Nanobody design against the UPF0235 protein CMJ48_09135

This site on CMJ48_09135, a UPF0235 protein from a Planctomycetaceae bacterium, mixes greasy and polar chemistry. Valines and leucines on its strands lie among serines, glutamates and a lysine, with helices and loops alongside. A binder has to cover the nonpolar surface while giving partners to the polar groups it takes away from water. All structures and binding effects here are computed estimates, and only experiments could confirm them.

Target sequence: MLNLEATQAGAVLPVRAQPKARKNGVTGTHDGRLRVAVTQAPEKGKANAAIVKLLAKQLKLKASQVSLVAGETSPRKKFLIEGVSLEAVRKRVEELLS

Starting nanobody, 123 residues: QVQLVESGGGLVQAGGSLRLSCAASGATETFPKRTWFRQAPGKEREFVAAVYSSYGGTTYLPSVKGRFTISRDNAKNTVYLQMSSLKPEDTAVYYCGGIRIVSSDSFNVRYYWGQGTQVTVSS

A model of the two together, with the target as the first chain:
């Protein structure tokens, strides 16, 4: 079950990041977090930038709608999704994983 | 009380440059995201640029990429928009915004917006 949180600024999407992966992709859910793999290394924010781009693409959002708000140096991250409802985010994630 | 205040707008000839500033007052912490939006008369507000504290990245509206540069000065809690090669279609009120975490208990994320600064580019 994905543990989305509603806020005044938008929906907060909890993520478990896997850097240095073989391919970019949204790979499932675990412990209420969306599992996200990127090929980039974790150093100097490269993985974080790649995750923003991947989430925007996969959730059909503009890059400006996705921002990292917690977990800068941790595999346990939270991203703010602006401009769509929590229910819309949940539905789009479910469609990706189906 | 957190406030975002824009400055640096004005009238400029096409091809010219301006630098906008956005100071955050009433806060001692960085914002995870600082943005510039613009709104021309009769049009919806349009994203222009963002800068992120967590990985130092920037994002630009495609039509301004290469002409505008967003930057920040964390010591002054200020973001800038350096605008170059300005065109009449860049004429708008420019607003700065920011996303800030306001409560550790609820992890509440909130928008803050400035009142805007007018940029007018004459041909």
């Amino acid at each position: 079950m994905l543990n989305l949180e509603a806020t005044q600024a938008g929906a907060v999407l909890p993520v478990r990041a896997q850097p240095k992966a073989r391919k970019n992709g949204v790979t499932g859910t675990h412990d209420g977090r969306l599992r996200v793999a990127v090929t980039q290394a974790p150093e100097k924010g490269k993985a974080n930038a790649a995750i923003v781009k991947l989430l925007a693409k996969q959730l059909k959002l503009k890059a400006s709608q996705v921002s990292l708000v917690a977990g800068e140096t941790s595999p346990r991250k939270k991203f703010l999704i602006e401009g769509v409802s929590l229910e819309a985010v949940r539905k789009r994630v479910e469609e990706l994983l189906s | 009380q957190v406030q975002l205040v824009e400055s640096g707008g004005g009238l400029v000839q096409a091809g010219g440059s301006l630098r906008l500033s956005c100071a955050a007052s009433g806060a001692t912490e960085t914002f995870p995201k600082r943005t510039w939006f613009r709104q021309a008369p009769g049009k919806e507000r349009e994203f222009v640029a963002a800068v992120y504290s967590s990985y130092g990245g920037t994002t630009y509206l495609p039509s301004v990429k290469g002409r505008f540069t967003i930057s920040r000065d964390n010591a002054k809690n200020t973001v800038y928009l350096q605008m170059s090669s300005l065109k009449p279609e860049d004429t708008a009120v420019y607003y700065c915004g920011g996303i800030r975490i306001v409560s550790s208990d609820s992890f509440n994320v909130r928008y803050y917006w400035g009142q805007g600064t007018q940029v007018t580019v004459s041909s």

Numbering runs sequentially along each chain and follows no antibody scheme. At the start, the binder's CDR2 lies against target G45, N48, S67, L68 and E72, and CDR3 against T7, A9, K78, L80 and E82. K33 in CDR1 reaches target S64 and E82, and framework F47 also touches S64. Every mutation is made in the binder, on the current lead.

The first mutant is R110->S in CDR3, where the arginine only grazes target loop residues Q8 and A9. This variant probably binds the target worse, by prediction, and the starting design stays the lead. The model cannot place the mutant reliably. So light a contact hardly explains the loss, though the arginine may help shape CDR3.

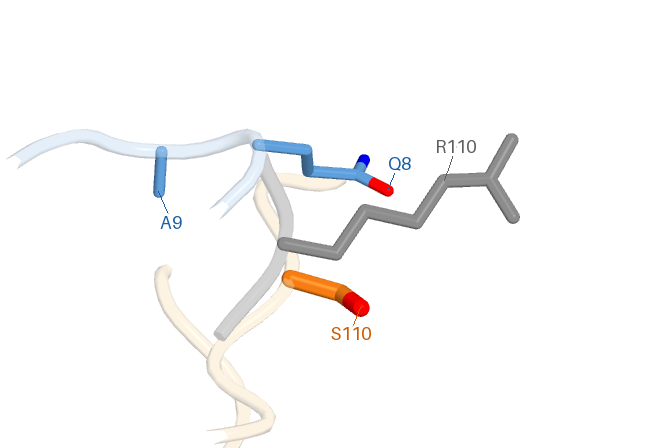
R110->S beside target Q8 and A9, with the old side chain in gray, the new one in orange and target residues in blue. In every panel, a dashed line is a polar contact in that particular model; a bond that most other predictions lack is treated as absent in the text.

Y52->W changes a CDR2 tyrosine that rests on target strand residue S67. One would expect this variant to bind more tightly than the starting design, and it becomes the current lead. The tryptophan covers target A63, S64 and S67 and hydrogen bonds to S67. Elsewhere, binder T59 meets target S64 and binder I101 meets V69, while binder Y111 stops leaning on E82. The larger indole ring likely suits these small target residues because it can span them and still offer a hydrogen bond donor.

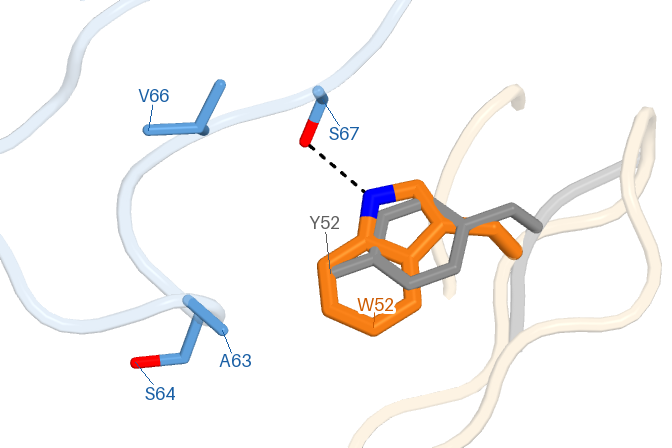
Y52->W with target A63, S64, V66 and S67.

Consider Y55->L in CDR2. In the current lead, the tyrosine lies against target G45 and helix residues A49 and V52. The mutant's predicted affinity is greatly lowered, and no dependable binding mode emerges. Leucine is hydrophobic but shorter and branched, so it may be a poor substitute for a flat ring beside a glycine and an alanine.

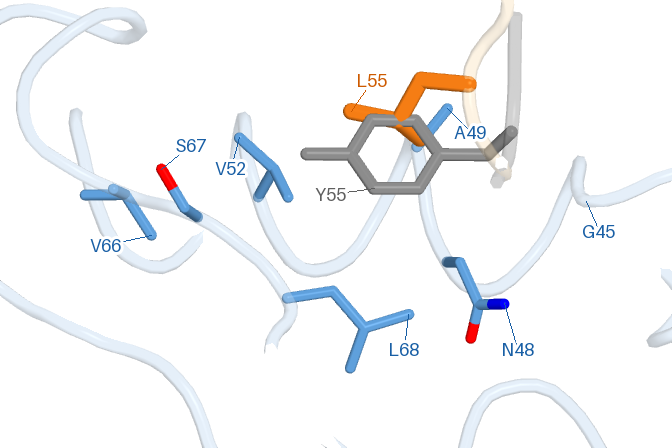
Y55->L near target G45, A49, V52 and L68.

S54->A removes the hydroxyl from a CDR2 serine that touches target loop residue E72. The modelled grip on the target loosens sharply, and the binder's position becomes uncertain. A small polar group plausibly suits the neighboring carboxylate better than a methyl does, although the serine shows no hydrogen bond to it.

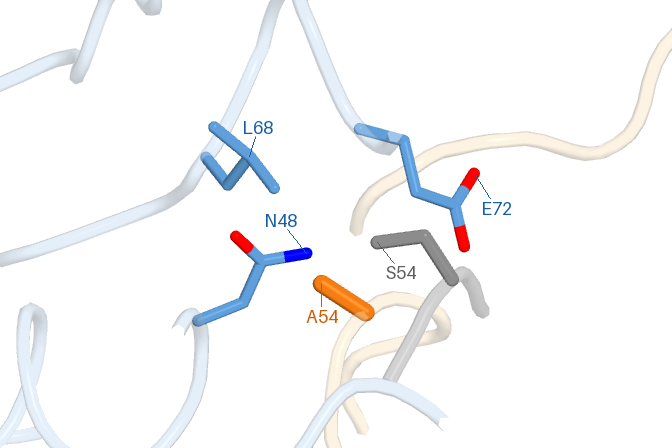
S54->A with target N48, L68 and E72.

D105->G + Y111->R alters two CDR3 residues. D105 has no lasting target contact, and Y111 hydrogen bonds through its backbone to target Q8. With both introduced, binding is predicted to improve, and this mutant becomes the current lead. G105 also makes no lasting contact. R111 keeps the backbone bond, rests against target A9 and forms a salt bridge with E82. Binder N108 and V109 gain hydrogen bonds to the backbone of target Q8, while binder F107 leaves A70. The new charge pair is an attractive explanation, but the glycine could also let the loop settle differently, and neither mutation is tried alone.

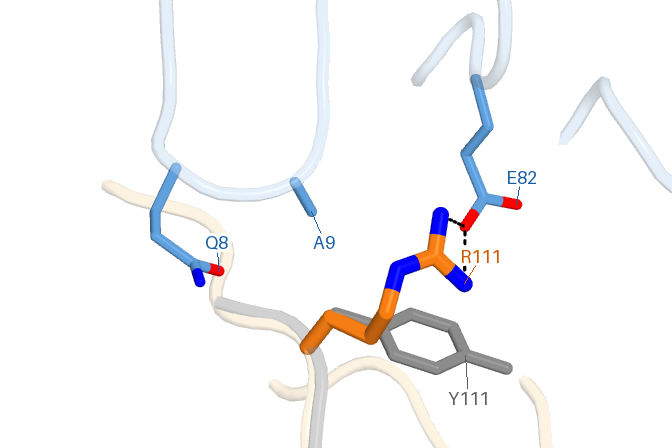
Y111->R with target Q8, A9 and E82.

N108->R replaces the CDR3 asparagine that touches target T7 and hydrogen bonds to the backbone of Q8. Prediction places it far below the current lead, with no trustworthy arrangement of the complex. A short amide can reach a nearby backbone group neatly, whereas arginine probably overshoots it.

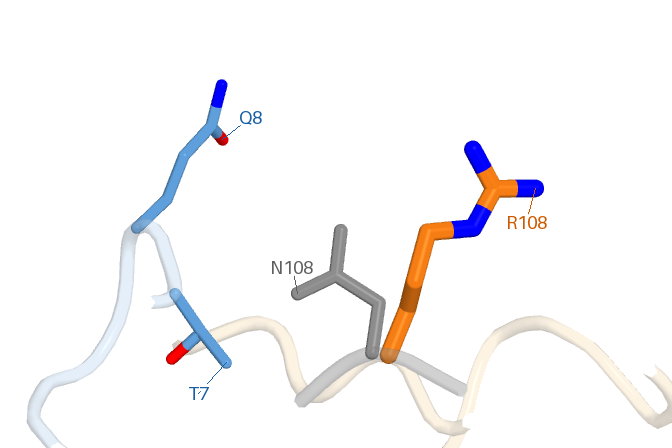
N108->R beside target T7 and Q8.

Y55->D puts an acid in place of the ring lying on target G45, A49 and V52. This variant probably binds far worse, as the model has it, and finds no clear seat on the target. Aspartate would cover little of this nonpolar patch and would bring a charge that is costly to remove from water.

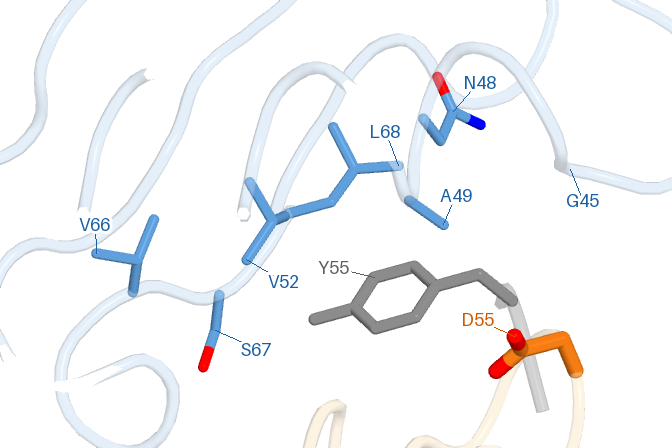
Y55->D laid onto the earlier design's pose, near target G45, A49, V52 and L68.

Y55->D + R110->S pairs the same change with replacement of R110, which in the current lead rests against target Q8. One would expect this variant to bind much more weakly. Its placement is again unresolved. Y55->D already has a large predicted cost on this lead, so the pair says little about position 110.

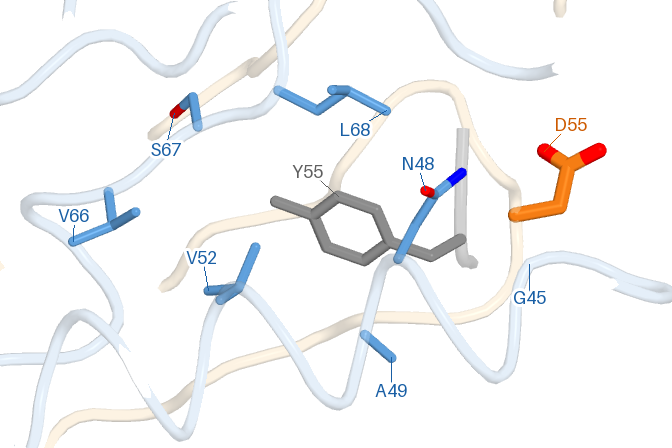
Y55->D from the double mutant, laid onto the earlier design's pose, near target G45, A49, V52 and L68.

Consider N108->Y, which puts an aromatic ring where the asparagine meets target T7 and the Q8 backbone. Computed affinity falls steeply, and the model settles on no convincing complex. Arginine and tyrosine differ in chemistry but are both much larger than asparagine, which suggests that this position needs a compact hydrogen bonding group.

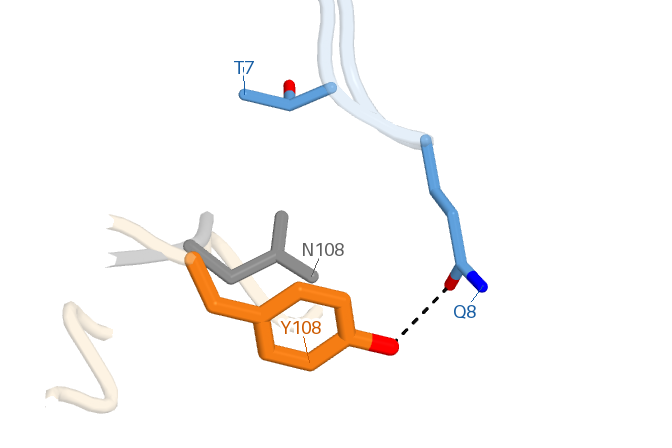
N108->Y beside target T7 and Q8.

S54->D replaces the serine next to target E72 with aspartate. The predicted grip loosens greatly, leaving the binder's orientation in doubt. Repulsion between two carboxylates is a likely cause. Since alanine also fares badly, charge cannot be the whole story at this position, and serine's small size and hydroxyl may both matter.

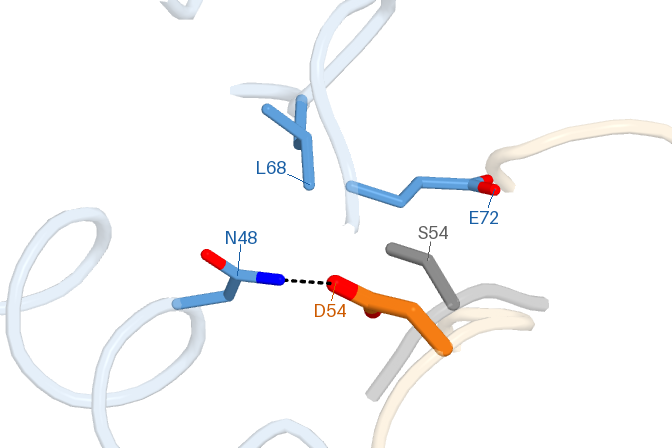
S54->D with target N48, L68 and E72.

F107->L + R110->S changes two CDR3 residues, the phenylalanine touching target strand residue V12 and the arginine touching Q8. If both are introduced, binding is expected to weaken, so neither is kept. L107 still reaches target V12 and also meets K78, but S110 only skims Q8 and A9, and binder N108 loses its hydrogen bond to the Q8 backbone. A looser hold on that target loop may be responsible. This fits the earlier result for R110->S alone, though the leucine's share cannot be separated.

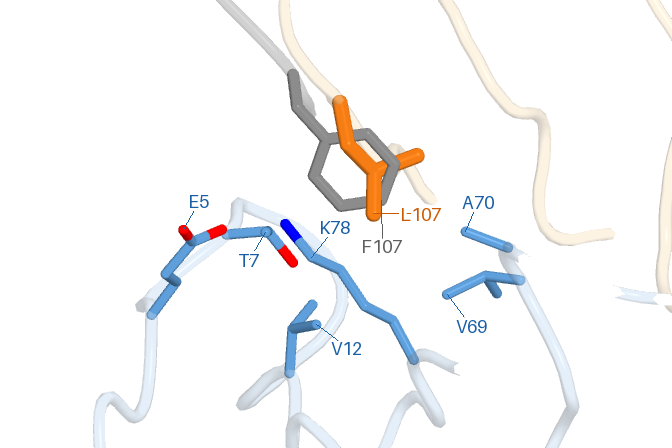
F107->L near target T7, V12, V69 and K78.

Y55->F + V109->Y removes the hydroxyl from the ring on target G45, A49 and V52 and enlarges a CDR3 valine. V109 nestles among target T7, A9, V69 and L80, and its backbone hydrogen bonds to those of Q8 and A9. The computed ranking puts this mutant far below the current lead, without a credible docked structure. Tyrosine could crowd the valine's space and pull the backbones apart, but the missing hydroxyl at 55 may count as well.

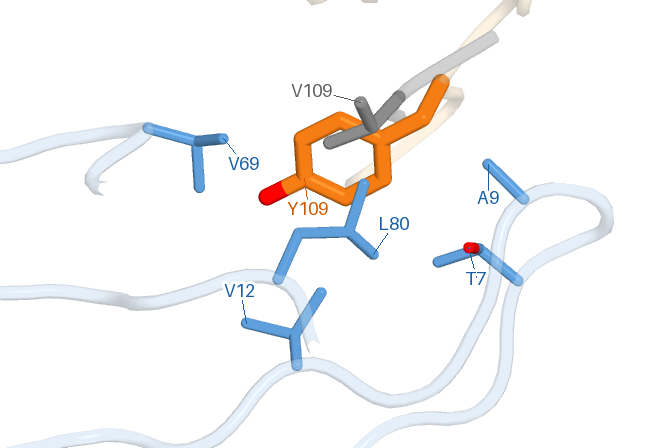
V109->Y with target T7, A9, V12, V69 and L80.

R111->H replaces the arginine that bonds through its backbone to target Q8, lies on A9 and forms the salt bridge with E82. Predicted binding is much worse, and the model cannot say with confidence where the mutant sits. Histidine is shorter and mostly uncharged at neutral pH, so it is unlikely to sustain the salt bridge.

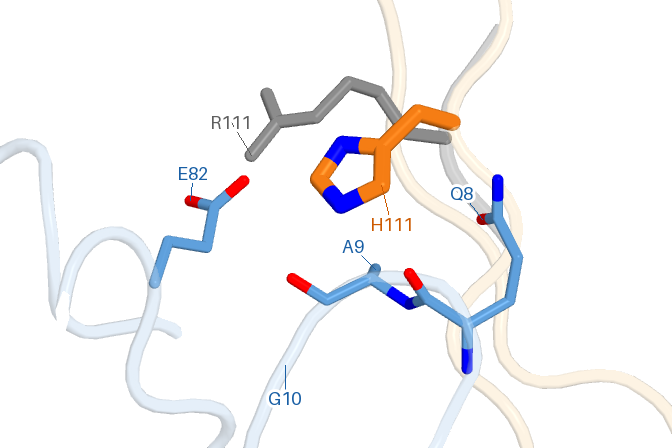
R111->H laid onto the earlier design's pose, with target Q8, A9, G10 and E82.

I101->V trims one carbon from the CDR3 residue resting on target strand residue V69. One would expect this variant to bind more tightly, and it becomes the current lead. The valine keeps the V69 contact, and binder Y55 now also reaches target L68. The contacts at 101 do not explain the gain, but a smaller branched side chain may let the binder settle closer to the strand.

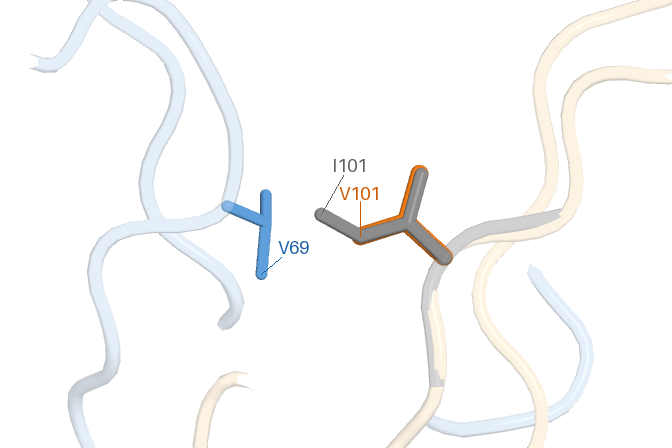
I101->V against target V69.

Consider I99->F + R111->M, both in CDR3. I99 touches target L80, while R111 holds Q8 and E82 and, in this lead, both touches A9 and hydrogen bonds to its backbone. Predicted affinity is lowered by a wide margin, and no reliable complex is found. Methionine has much of arginine's length but neither its charge nor its side-chain donors, and phenylalanine may be too bulky beside L80. Either mutation could account for the loss.

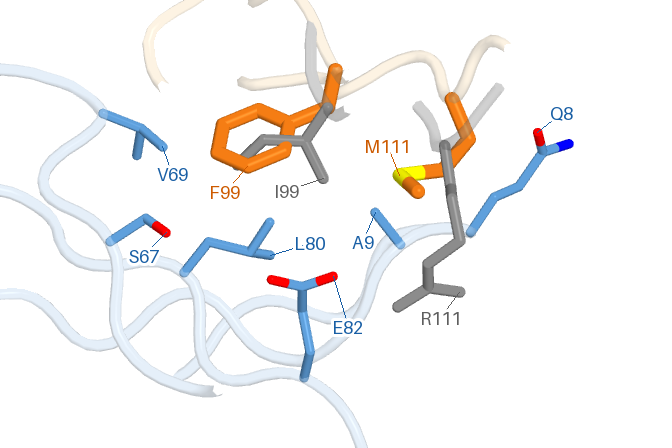
I99->F + R111->M near target A9, V69, L80 and E82.

K33->Y + W52->Y changes CDR1 and CDR2 together. The lysine hydrogen bonds to the backbone of target S64 and forms a salt bridge with E82, and the tryptophan covers A63, S64 and S67, with a hydrogen bond to S67. The modelled grip loosens drastically, and the binding geometry is left undetermined. Tyrosine at 52 is already the less favored choice in the earlier comparison. Removing a positive charge from E82 probably adds to the cost, though K33->Y is not tested alone.

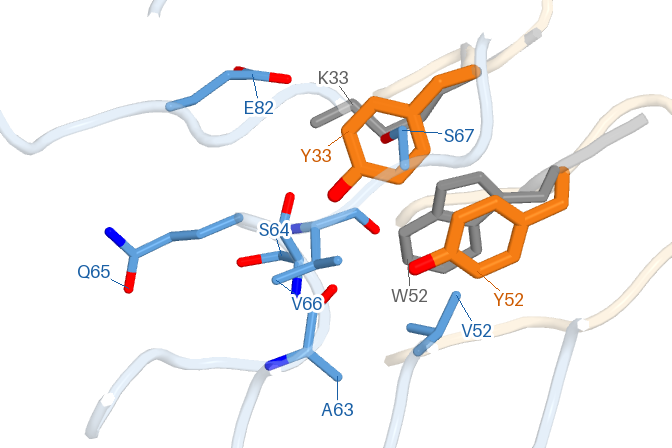
K33->Y + W52->Y laid onto the earlier design's pose, near target A63, S64, S67 and E82.

R111->T puts a short, neutral side chain in place of the arginine engaging target Q8, A9 and E82. If it is introduced, binding is predicted to weaken. The threonine makes only glancing contact with A9 and E82, and the salt bridge and hydrogen bonds at this position are gone. Binder N108 gains contact with target T7, while binder Y55 loses L68. Together with histidine, this points to a need for both reach and positive charge, though the contacts do not explain why threonine costs less.

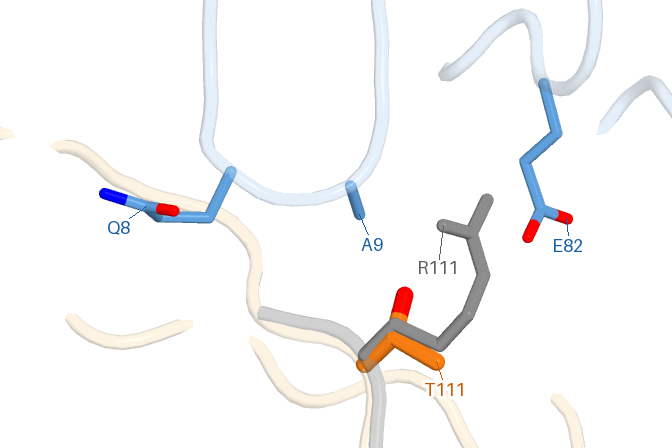
R111->T with target Q8, A9 and E82.

V101->M lengthens the side chain that sits on target V69. Prediction places it well below the current lead, by a large margin and with no well-defined binding mode. Valine is favored over both isoleucine and methionine, which suggests limited room against the strand.

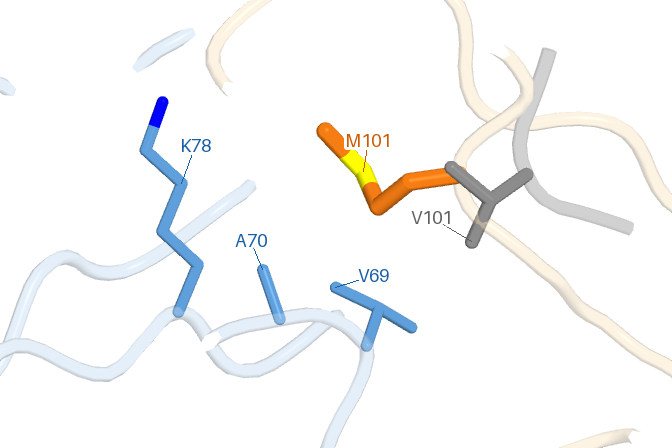
V101->M near target V69, A70 and K78.

Y55->D is made again, now on the lead carrying V101, where the tyrosine touches target G45, A49, V52 and L68. This variant is predicted to bind worse, though the drop is less severe than on the earlier lead. The aspartate just brushes A49, and binder S54 loses contact with target E72. This supports the inference that the ring covers a patch that a short acid cannot, and it may also help hold the neighboring serine in place.

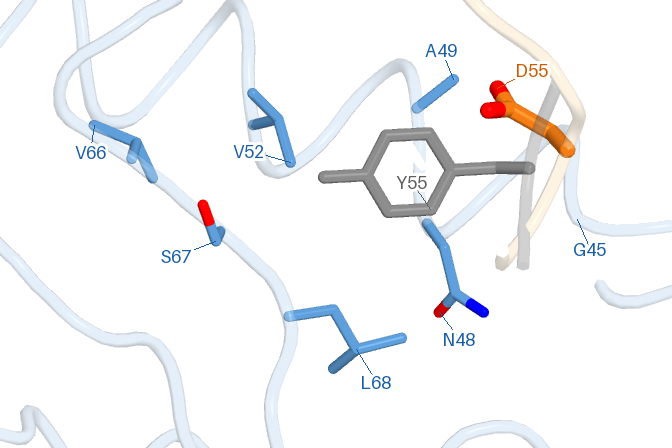
Y55->D near target G45, A49, V52 and L68.

The best design overall carries Y52->W + I101->V + D105->G + Y111->R. It is predicted to bind far better than the starting nanobody, with moderate confidence in the modelled interface.

Final sequence: QVQLVESGGGLVQAGGSLRLSCAASGATETFPKRTWFRQAPGKEREFVAAVWSSYGGTTYLPSVKGRFTISRDNAKNTVYLQMSSLKPEDTAVYYCGGIRVVSSGSFNVRRYWGQGTQVTVSS

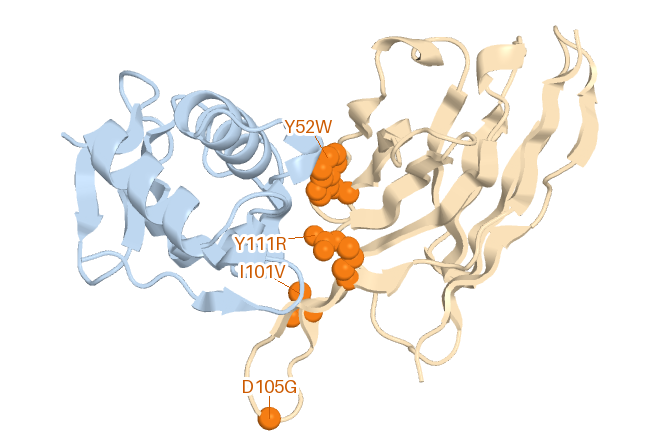
The whole final complex, with the target in pale blue, the binder in pale orange and side chains that differ from the start as orange spheres.

The predictions favor a binder that meets this target with broad rings from CDR2 and compact side chains along much of CDR3. In CDR2, that means tryptophan at 52 across target A63, S64 and S67, tyrosine at 55 over G45, A49, V52 and L68, and a small, neutral hydroxyl at 54 beside E72. In CDR3, valine at 101 suits target V69, and asparagine at 108 suits the Q8 backbone. Binder I99, F107 and V109 cover the strand surface around target V12, V69 and L80, with V109 also pairing backbone to backbone with Q8 and A9, although these three are only varied alongside other mutations.

Long, positively charged side chains are favored near target E82, supplied by binder R111 and, on less direct evidence, K33. R110 appears worth keeping despite its modest contact, while the separate value of G105 is unknown. The predictions argue against acids at 54 or 55, alanine at 54, leucine at 55, larger side chains at 101 or 108, and shorter or neutral residues at 111.